The target is the beta-barrel domain-containing protein from Trichuris suis annotated as retrovirus-related Pol polyprotein from transposon TNT 1-94-like: MTNEKGDTTFALFSFRERISANSRKYWCVDSGASSSMSSDRSFFATLSPVKHNVYLADGRHAKVTGIGNGRLTCALSDGKVQHLEVRVVLYVPSLNESLLSVKMLDKAGYEIEIRKGVCTISKRFFTGGSNLLACAKDNGELYELDLVVHRMRSC

The starting design is an 88-residue minibinder: SLVREFFAAVFRYLDRVEARNRLMMAHPERADEFLTQMIDLTREQMAYSRDWVARHPNVNVNSEEVAQLMRDFLGVLQRHRAEVRARQ

Modelled complex:
Amino acid sequence: MTNEKGDTTFALFSFRERISANSRKYWCVDSGASSSMSSDRSFFATLSPVKHNVYLADGRHAKVTGIGNGRLTCALSDGKVQHLEVRVVLYVPSLNESLLSVKMLDKAGYEIEIRKGVCTISKRFFTGGSNLLACAKDNGELYELDLVVHRMRSC
Amino acid sequence: SLVREFFAAVFRYLDRVEARNRLMMAHPERADEFLTQMIDLTREQMAYSRDWVARHPNVNVNSEEVAQLMRDFLGVLQRHRAEVRARQ
Repeated sequence: MTNEKGDTTFALFSFRERISANSRKYWCVDSGASSSMSSDRSFFATLSPVKHNVYLADGRHAKVTGIGNGRLTCALSDGKVQHLEVRVVLYVPSLNESLLSVKMLDKAGYEIEIRKGVCTISKRFFTGGSNLLACAKDNGELYELDLVVHRMRSC
Repeated sequence: SLVREFFAAVFRYLDRVEARNRLMMAHPERADEFLTQMIDLTREQMAYSRDWVARHPNVNVNSEEVAQLMRDFLGVLQRHRAEVRARQ
């Protein structure tokens, strides 16, 4: 009962779905973005529908179809794992890469430091400690967040 | 961005393979020909992606997972072509 043509067609569909999901898991720190944005529906723990456009830094307009919150699971340089809460994120399905707005992080009280090609995101607690939450590395264009999903096969 | 460039190349490859699959479905008597073309396209993309990663060592594109997905699909194509050839 095996249909080899159906097996190839299904495998190809599954392959494209897996590549598409992988391609949506990348986040970059963006000092030019006024809002954080994502094309990855799976990022959103909460999502409310909205309908409007945003102006991207490269001059394009893109449709916003939702707004919500989520959490990034970040890999730190020392091997530790941390969670970065990201709020008021625009859902932009056409966006090629998810963008973490420096302006929004600053407004939310995060500390951002760039040194020697590494961008770190930290939060100072009321009790006086500082907690490193995320690292992003210069990839030749932008600072790409180091996420656990990217470490599962390369560690 | 560089990550977008990497995946755009993979999506262009997938478009070309899907076109061959549609031709194979429309012309089953030529299945060996189209499967061979899809195998060749897949091997070419695997080499391109490997070389791309070597040229961009600071970019994390989860290259091992992507390579495994391509190897898995290559295996599907090779098994299908073997079945077609067994029926000739």

The binder's first and third helices lie against a helical stretch of the target that displays Leu12, Phe15 and Ile19, with Arg16 and Arg18 alongside. The binder's N-terminus and the loop before its third helix reach the target's Tyr26 and the region from Asn139 to His150.

All structures and binding effects described here are computed, not measured. Each variant is compared with the parent sequence, the best design up to that point.

## Variant 1: F11L/V59T

What happens with F11L in the first helix and V59T in the loop?

Prediction: Binding is about unchanged, and neither mutation is kept. The binder's Phe11 covers the target's Ile19, Ser20 and Ser23, whereas leucine reaches only Ile19. At position 59, threonine trades contact with the target's Asn139 for a hydrogen bond to Glu144. A loss and a gain may be cancelling.

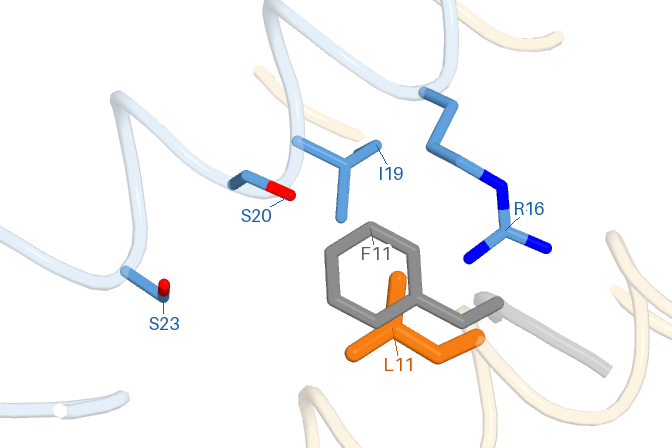
F11L near the target's Arg16, Ile19, Ser20 and Ser23, with the old side chain gray, the new one orange and target residues blue. Throughout, dashed lines are the polar contacts of just the one model drawn; a bond that most other predictions lack is treated as absent in the text.

## Variant 2: L14I

How does L14I, in the middle of the first helix, affect binding?

Prediction: It makes little difference, and the parent sequence stays. Isoleucine meets the same target residues as leucine, Phe15, Arg16 and Ile19, so either nonpolar shape seems to fit.

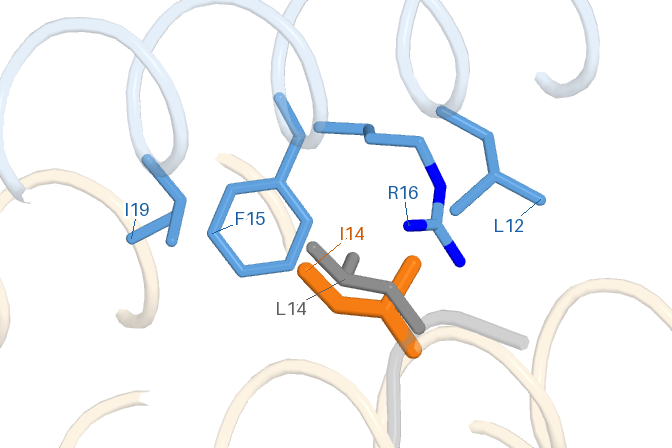
L14I beside the target's Leu12, Phe15, Arg16 and Ile19.

## Variant 3: E83A

What does E83A do near the end of the third helix?

Prediction: Binding stays much the same, so the mutation is dropped. The binder's Glu83 sits close to the target's Glu4, another negative charge. Alanine removes that pairing and still touches Glu4, which suggests the repulsion costs little.

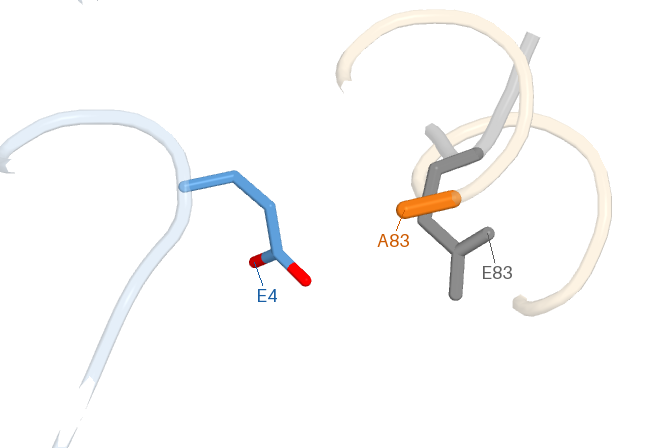
E83A beside the target's Glu4.

## Variant 4: N21L

What follows from N21L, farther along the first helix?

Prediction: The variant is expected to bind about as well as the parent sequence and is not kept. The binder's Asn21 hydrogen-bonds to the target's Thr9 and touches Leu12. Leucine simply rests against Thr9, and contacts gained elsewhere may offset the lost bond.

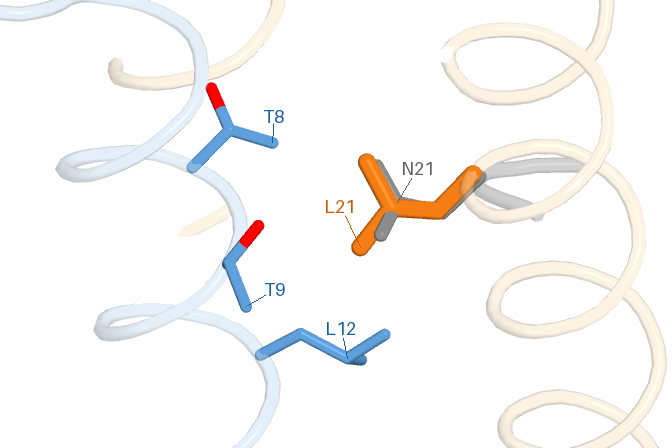
N21L with the target's Thr8, Thr9 and Leu12.

## Variant 5: F11W

How does the first helix respond to F11W?

Prediction: The variant is predicted to bind more weakly and is discarded. Tryptophan keeps the target's Ile19 and Ser20 but loses Ser23, and the binder's Arg4 leaves the target's Asn96. The larger ring probably fits this surface less well.

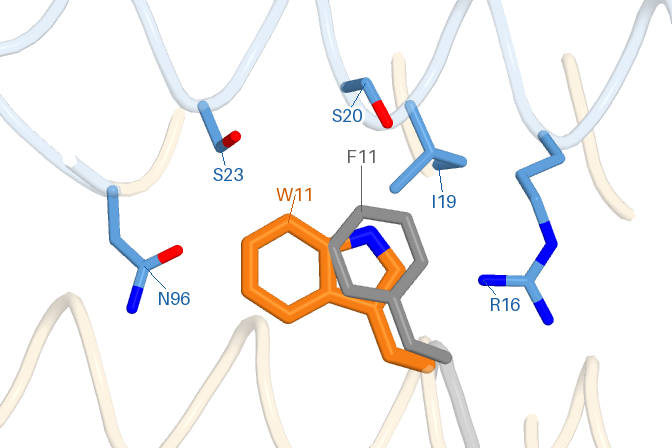
F11W among the target's Arg16, Ile19, Ser20, Ser23 and Asn96.

## Variant 6: F11N/Y13R

What if the first helix takes both F11N and Y13R?

Prediction: The pair is predicted to impair binding and is dropped. Asparagine hydrogen-bonds to the target's Arg16 instead of covering Ile19, while arginine loses the contact that tyrosine makes with the target's Phe15. The binder's Leu14 and Leu69 also come off Ile19. Lost nonpolar contact is a likely cause, though the mutations' shares cannot be separated.

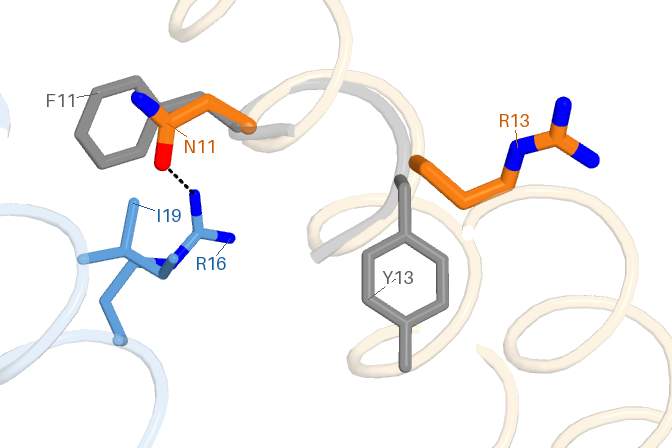
F11N/Y13R near the target's Arg16 and Ile19, with the old binder laid onto the new pose.

## Variant 7: L2I/F7M

How do L2I and F7M, near the N-terminus, change things?

Prediction: This is expected to be a weaker binder, so the parent sequence stands. The binder's Leu2 touches the target's Glu141 and forms a backbone hydrogen bond with it, but isoleucine makes no lasting contact. Methionine retains the target's Ser23 and Tyr26, yet misses Ile19 and Asn22, which the broad phenylalanine ring reaches. Either loss could matter.

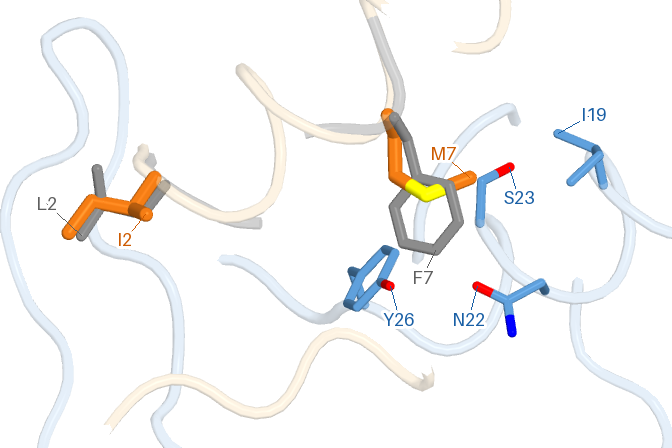
L2I/F7M near the target's Ile19, Asn22, Ser23 and Tyr26, with the old binder laid onto the new pose.

## Variant 8: N62T/E65L

What comes of N62T and E65L, where the loop enters the third helix?

Prediction: The variant is predicted to bind more tightly and becomes the parent sequence. The binder's Asn62 makes a backbone hydrogen bond to the target's Tyr26; threonine bonds to Asn22 and Tyr26 and touches His150. Leucine lies against Asn22, giving up glutamate's hydrogen bond there, its salt bridge to the target's Arg18 and its contact with Arg153. That salt bridge appears dispensable, perhaps because exposed charges interact well with water anyway. Neither mutation can be credited alone.

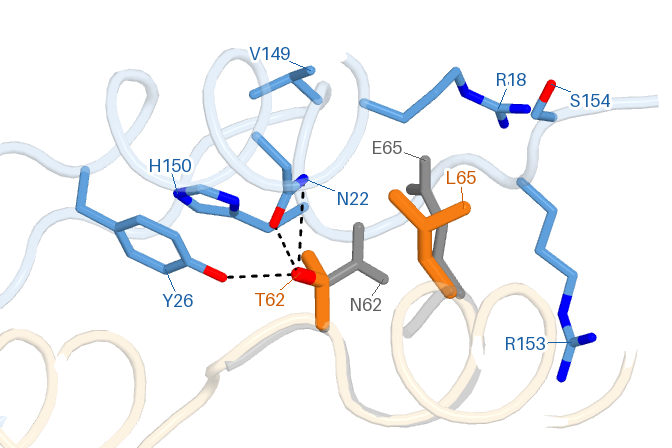
N62T/E65L among the target's Arg18, Asn22, Tyr26, His150 and Arg153.

## Variant 9: M70V

What is the effect of M70V in the third helix?

Prediction: It is predicted to impair binding and is not kept. Both side chains touch the target's Phe15, but with valine the binder's Leu65 loses the target's Asn22. The short, branched residue may fill the space less well or suit a helix less than methionine does.

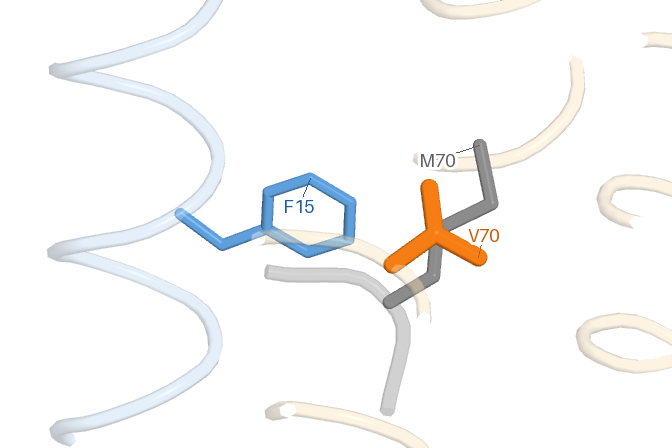
M70V beside the target's Phe15.

## Variant 10: L2M/F7Y

How does the N-terminal end fare with L2M and F7Y?

Prediction: The variant is predicted to bind more weakly and is set aside. Position 2 only grazes the target around Asn139 and Glu141, before and after. Tyrosine keeps the ring's contacts with the target's Ile19, Ser23 and Tyr26 and adds hydrogen bonds to Asn22 and Tyr26. These contacts do not explain the decline.

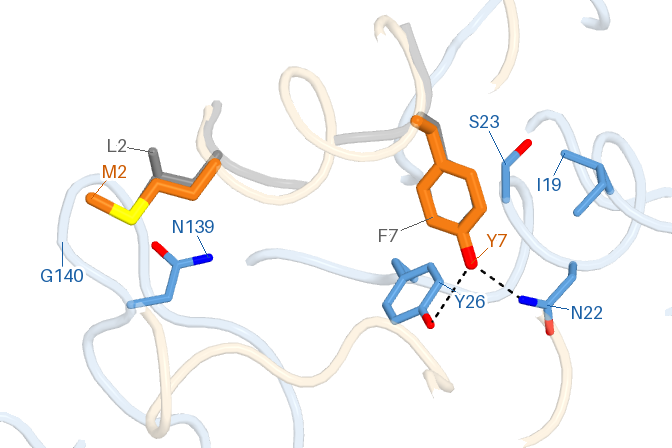
L2M/F7Y near the target's Ile19, Asn22, Ser23, Tyr26, Asn139 and Gly140.

## Variant 11: N58L

What does N58L do in the loop?

Prediction: Binding is essentially level, and the parent sequence stays. Asparagine brushes the target's Asp138 and Asn139, while leucine settles against Asn139. Nonpolar contact with this polar edge seems to offer little.

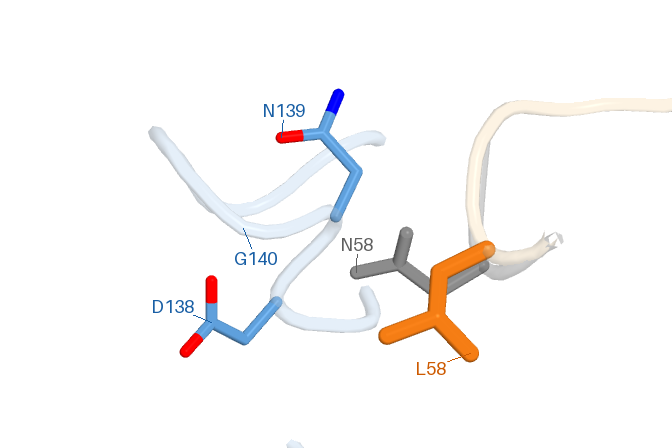
N58L beside the target's Asp138, Asn139 and Gly140.

## Variant 12: F11Y

What happens when F11Y adds a hydroxyl to this first-helix ring?

Prediction: A weaker binder is expected, and the mutation is dropped. Tyrosine still touches the target's Ile19 and now hydrogen-bonds to Ser20 and Ser23, but the binder's Leu14 loses Ile19. The new bonds may not repay the disturbed packing.

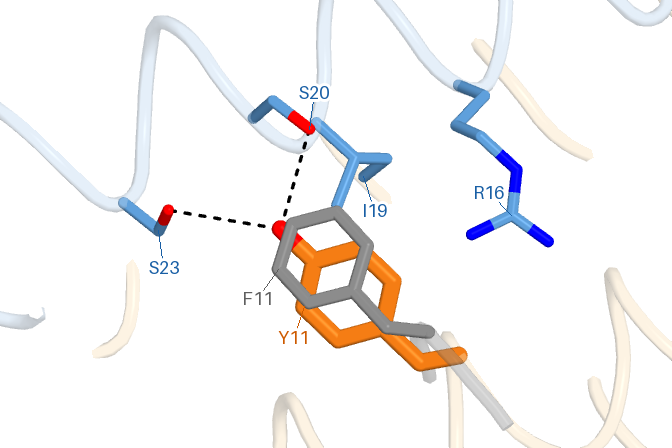
F11Y with the target's Arg16, Ile19, Ser20 and Ser23.

## Variant 13: F11V

How does F11V do at the same position?

Prediction: The variant is predicted to bind more weakly, so phenylalanine stays. Valine only skims the target's Arg16 and loses Ile19, Ser20 and Ser23. It is nonpolar but apparently too short to reach them.

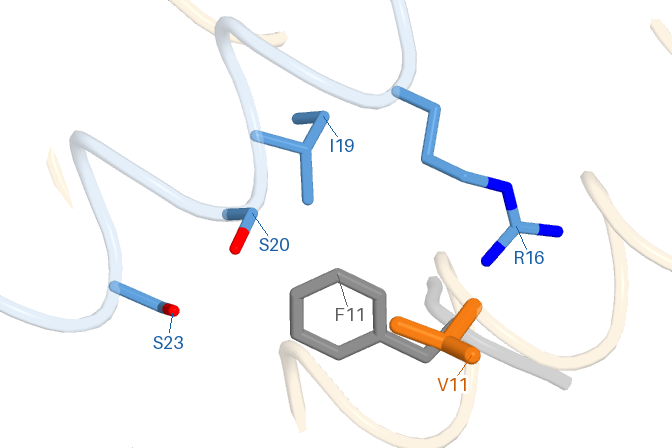
F11V near the target's Arg16, Ile19, Ser20 and Ser23.

## Variant 14: V59K

What results from V59K in the loop?

Prediction: The mutation is predicted to impair binding and is discarded. Lysine keeps valine's contact with the target's Asn139 and adds a hydrogen bond to its backbone. The contacts give no clear reason for the result, though restraining a long, flexible side chain may carry a cost.

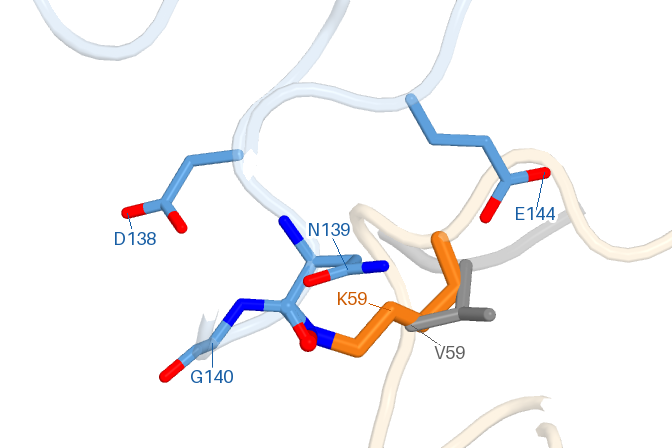
V59K near the target's Asp138, Asn139, Gly140 and Glu144.

## Variant 15: V59T

What does V59T do on its own in this parent sequence?

Prediction: It is predicted to improve binding and is carried forward. Threonine, similar in shape to valine but bearing a hydroxyl, leaves the target's Asn139 and hydrogen-bonds to Glu144. The binder's Val61 loses its backbone bond to the target's Tyr26, but the binder's Asn60 gains hydrogen bonds to the target's Glu144, Asp146 and the backbone of Leu145. This network plausibly explains the gain. F11L may have masked it in variant 1, although the parent sequence also differed.

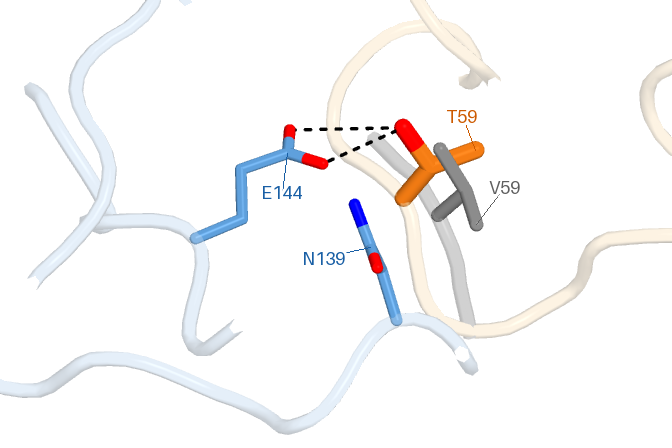
V59T with the target's Asn139 and Glu144.

## Variant 16: V3Y/N60E

What happens with V3Y near the N-terminus and N60E in the loop?

Prediction: The variant is predicted to bind far more weakly and is dropped. Tyrosine keeps valine's contact with the target's Tyr26 and swaps Glu97 for Glu144. Glutamate loses all of asparagine's contacts, and the binder's Thr59 also releases Glu144. Repulsion from the target's Glu144 and Asp146 is a plausible cause, but the bulky tyrosine may contribute.

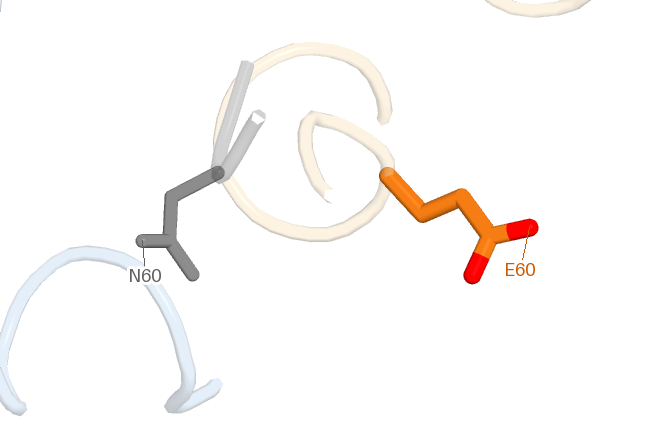
N60E with the old binder laid onto the new pose and no target residue close enough to draw.

## Variant 17: F11D/L65E

How do F11D in the first helix and L65E in the third affect binding?

Prediction: This is expected to be a much weaker binder, and the parent sequence stands. Aspartate forms a salt bridge with the target's Arg16 but abandons Ile19, Ser20 and Ser23, and the binder's Leu14 also loses Ile19. The restored glutamate at position 65 hydrogen-bonds to the target's Asn22 without regaining Arg18. Together, the charges seem a poor exchange for nonpolar packing.

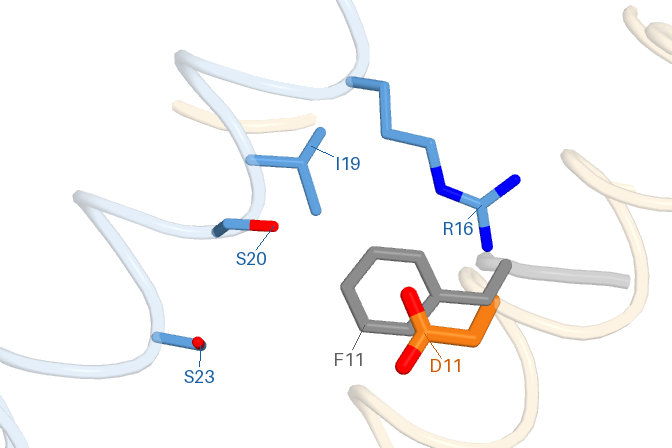
F11D near the target's Arg16, Ile19, Ser20 and Ser23.

## Variant 18: L2R/E83N

What do L2R and E83N do at opposite ends of the binder?

Prediction: They are predicted to impair binding and are not kept. Arginine retains the backbone bond to the target's Glu141 and bonds to the backbone of Asn139, but loses leucine's packing against both. Asparagine replaces the like-charge pairing with the target's Glu4 by a hydrogen bond. Since E83A changed little, position 2 is the likelier cause, though it is not isolated.

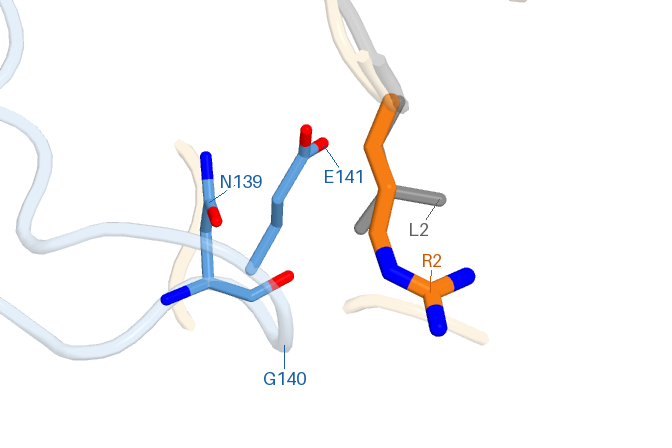
L2R beside the target's Asn139, Gly140 and Glu141.

## The resulting design

The best design is variant 15, which carries V59T/N62T/E65L: SLVREFFAAVFRYLDRVEARNRLMMAHPERADEFLTQMIDLTREQMAYSRDWVARHPNTNVTSELVAQLMRDFLGVLQRHRAEVRARQ

It is predicted to bind far more tightly than the starting design, and its modelled interface is a confident one.

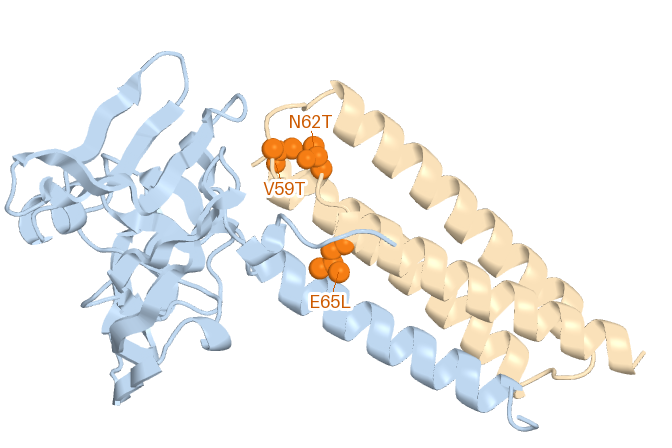
The whole final complex, with the target pale blue, the binder pale orange and side chains that differ from the start as orange spheres.

## What this target wants

The predictions favor nonpolar cover for the target's Leu12, Phe15 and Ile19, supplied by binder residues including Phe7, Phe11, Leu14, Leu69, Met70 and Phe73. Position 11 does best with phenylalanine: tryptophan, tyrosine and valine each weaken predicted binding, while leucine breaks even in combination with V59T. Position 14 accepts leucine or isoleucine, and position 70 prefers methionine to valine. Leu2 and Phe7 are worth keeping, though they were changed only in paired mutations.

In the binder's loop, the predictions favor small, neutral hydrogen-bonding residues, with Thr59 and Asn60 facing the target's Glu144 and Asp146. Thr62 and Leu65 are favored as a pair, although only Leu65 keeps a steady target contact in the final model. The substitutions tried singly at binder positions 21, 58 and 83 offer little.

The predictions argue against lysine at position 59 and, less directly, against acidic residues at 11 or 60. Above all, they discourage giving up nonpolar contact with the target's Ile19 in exchange for a hydrogen bond or salt bridge.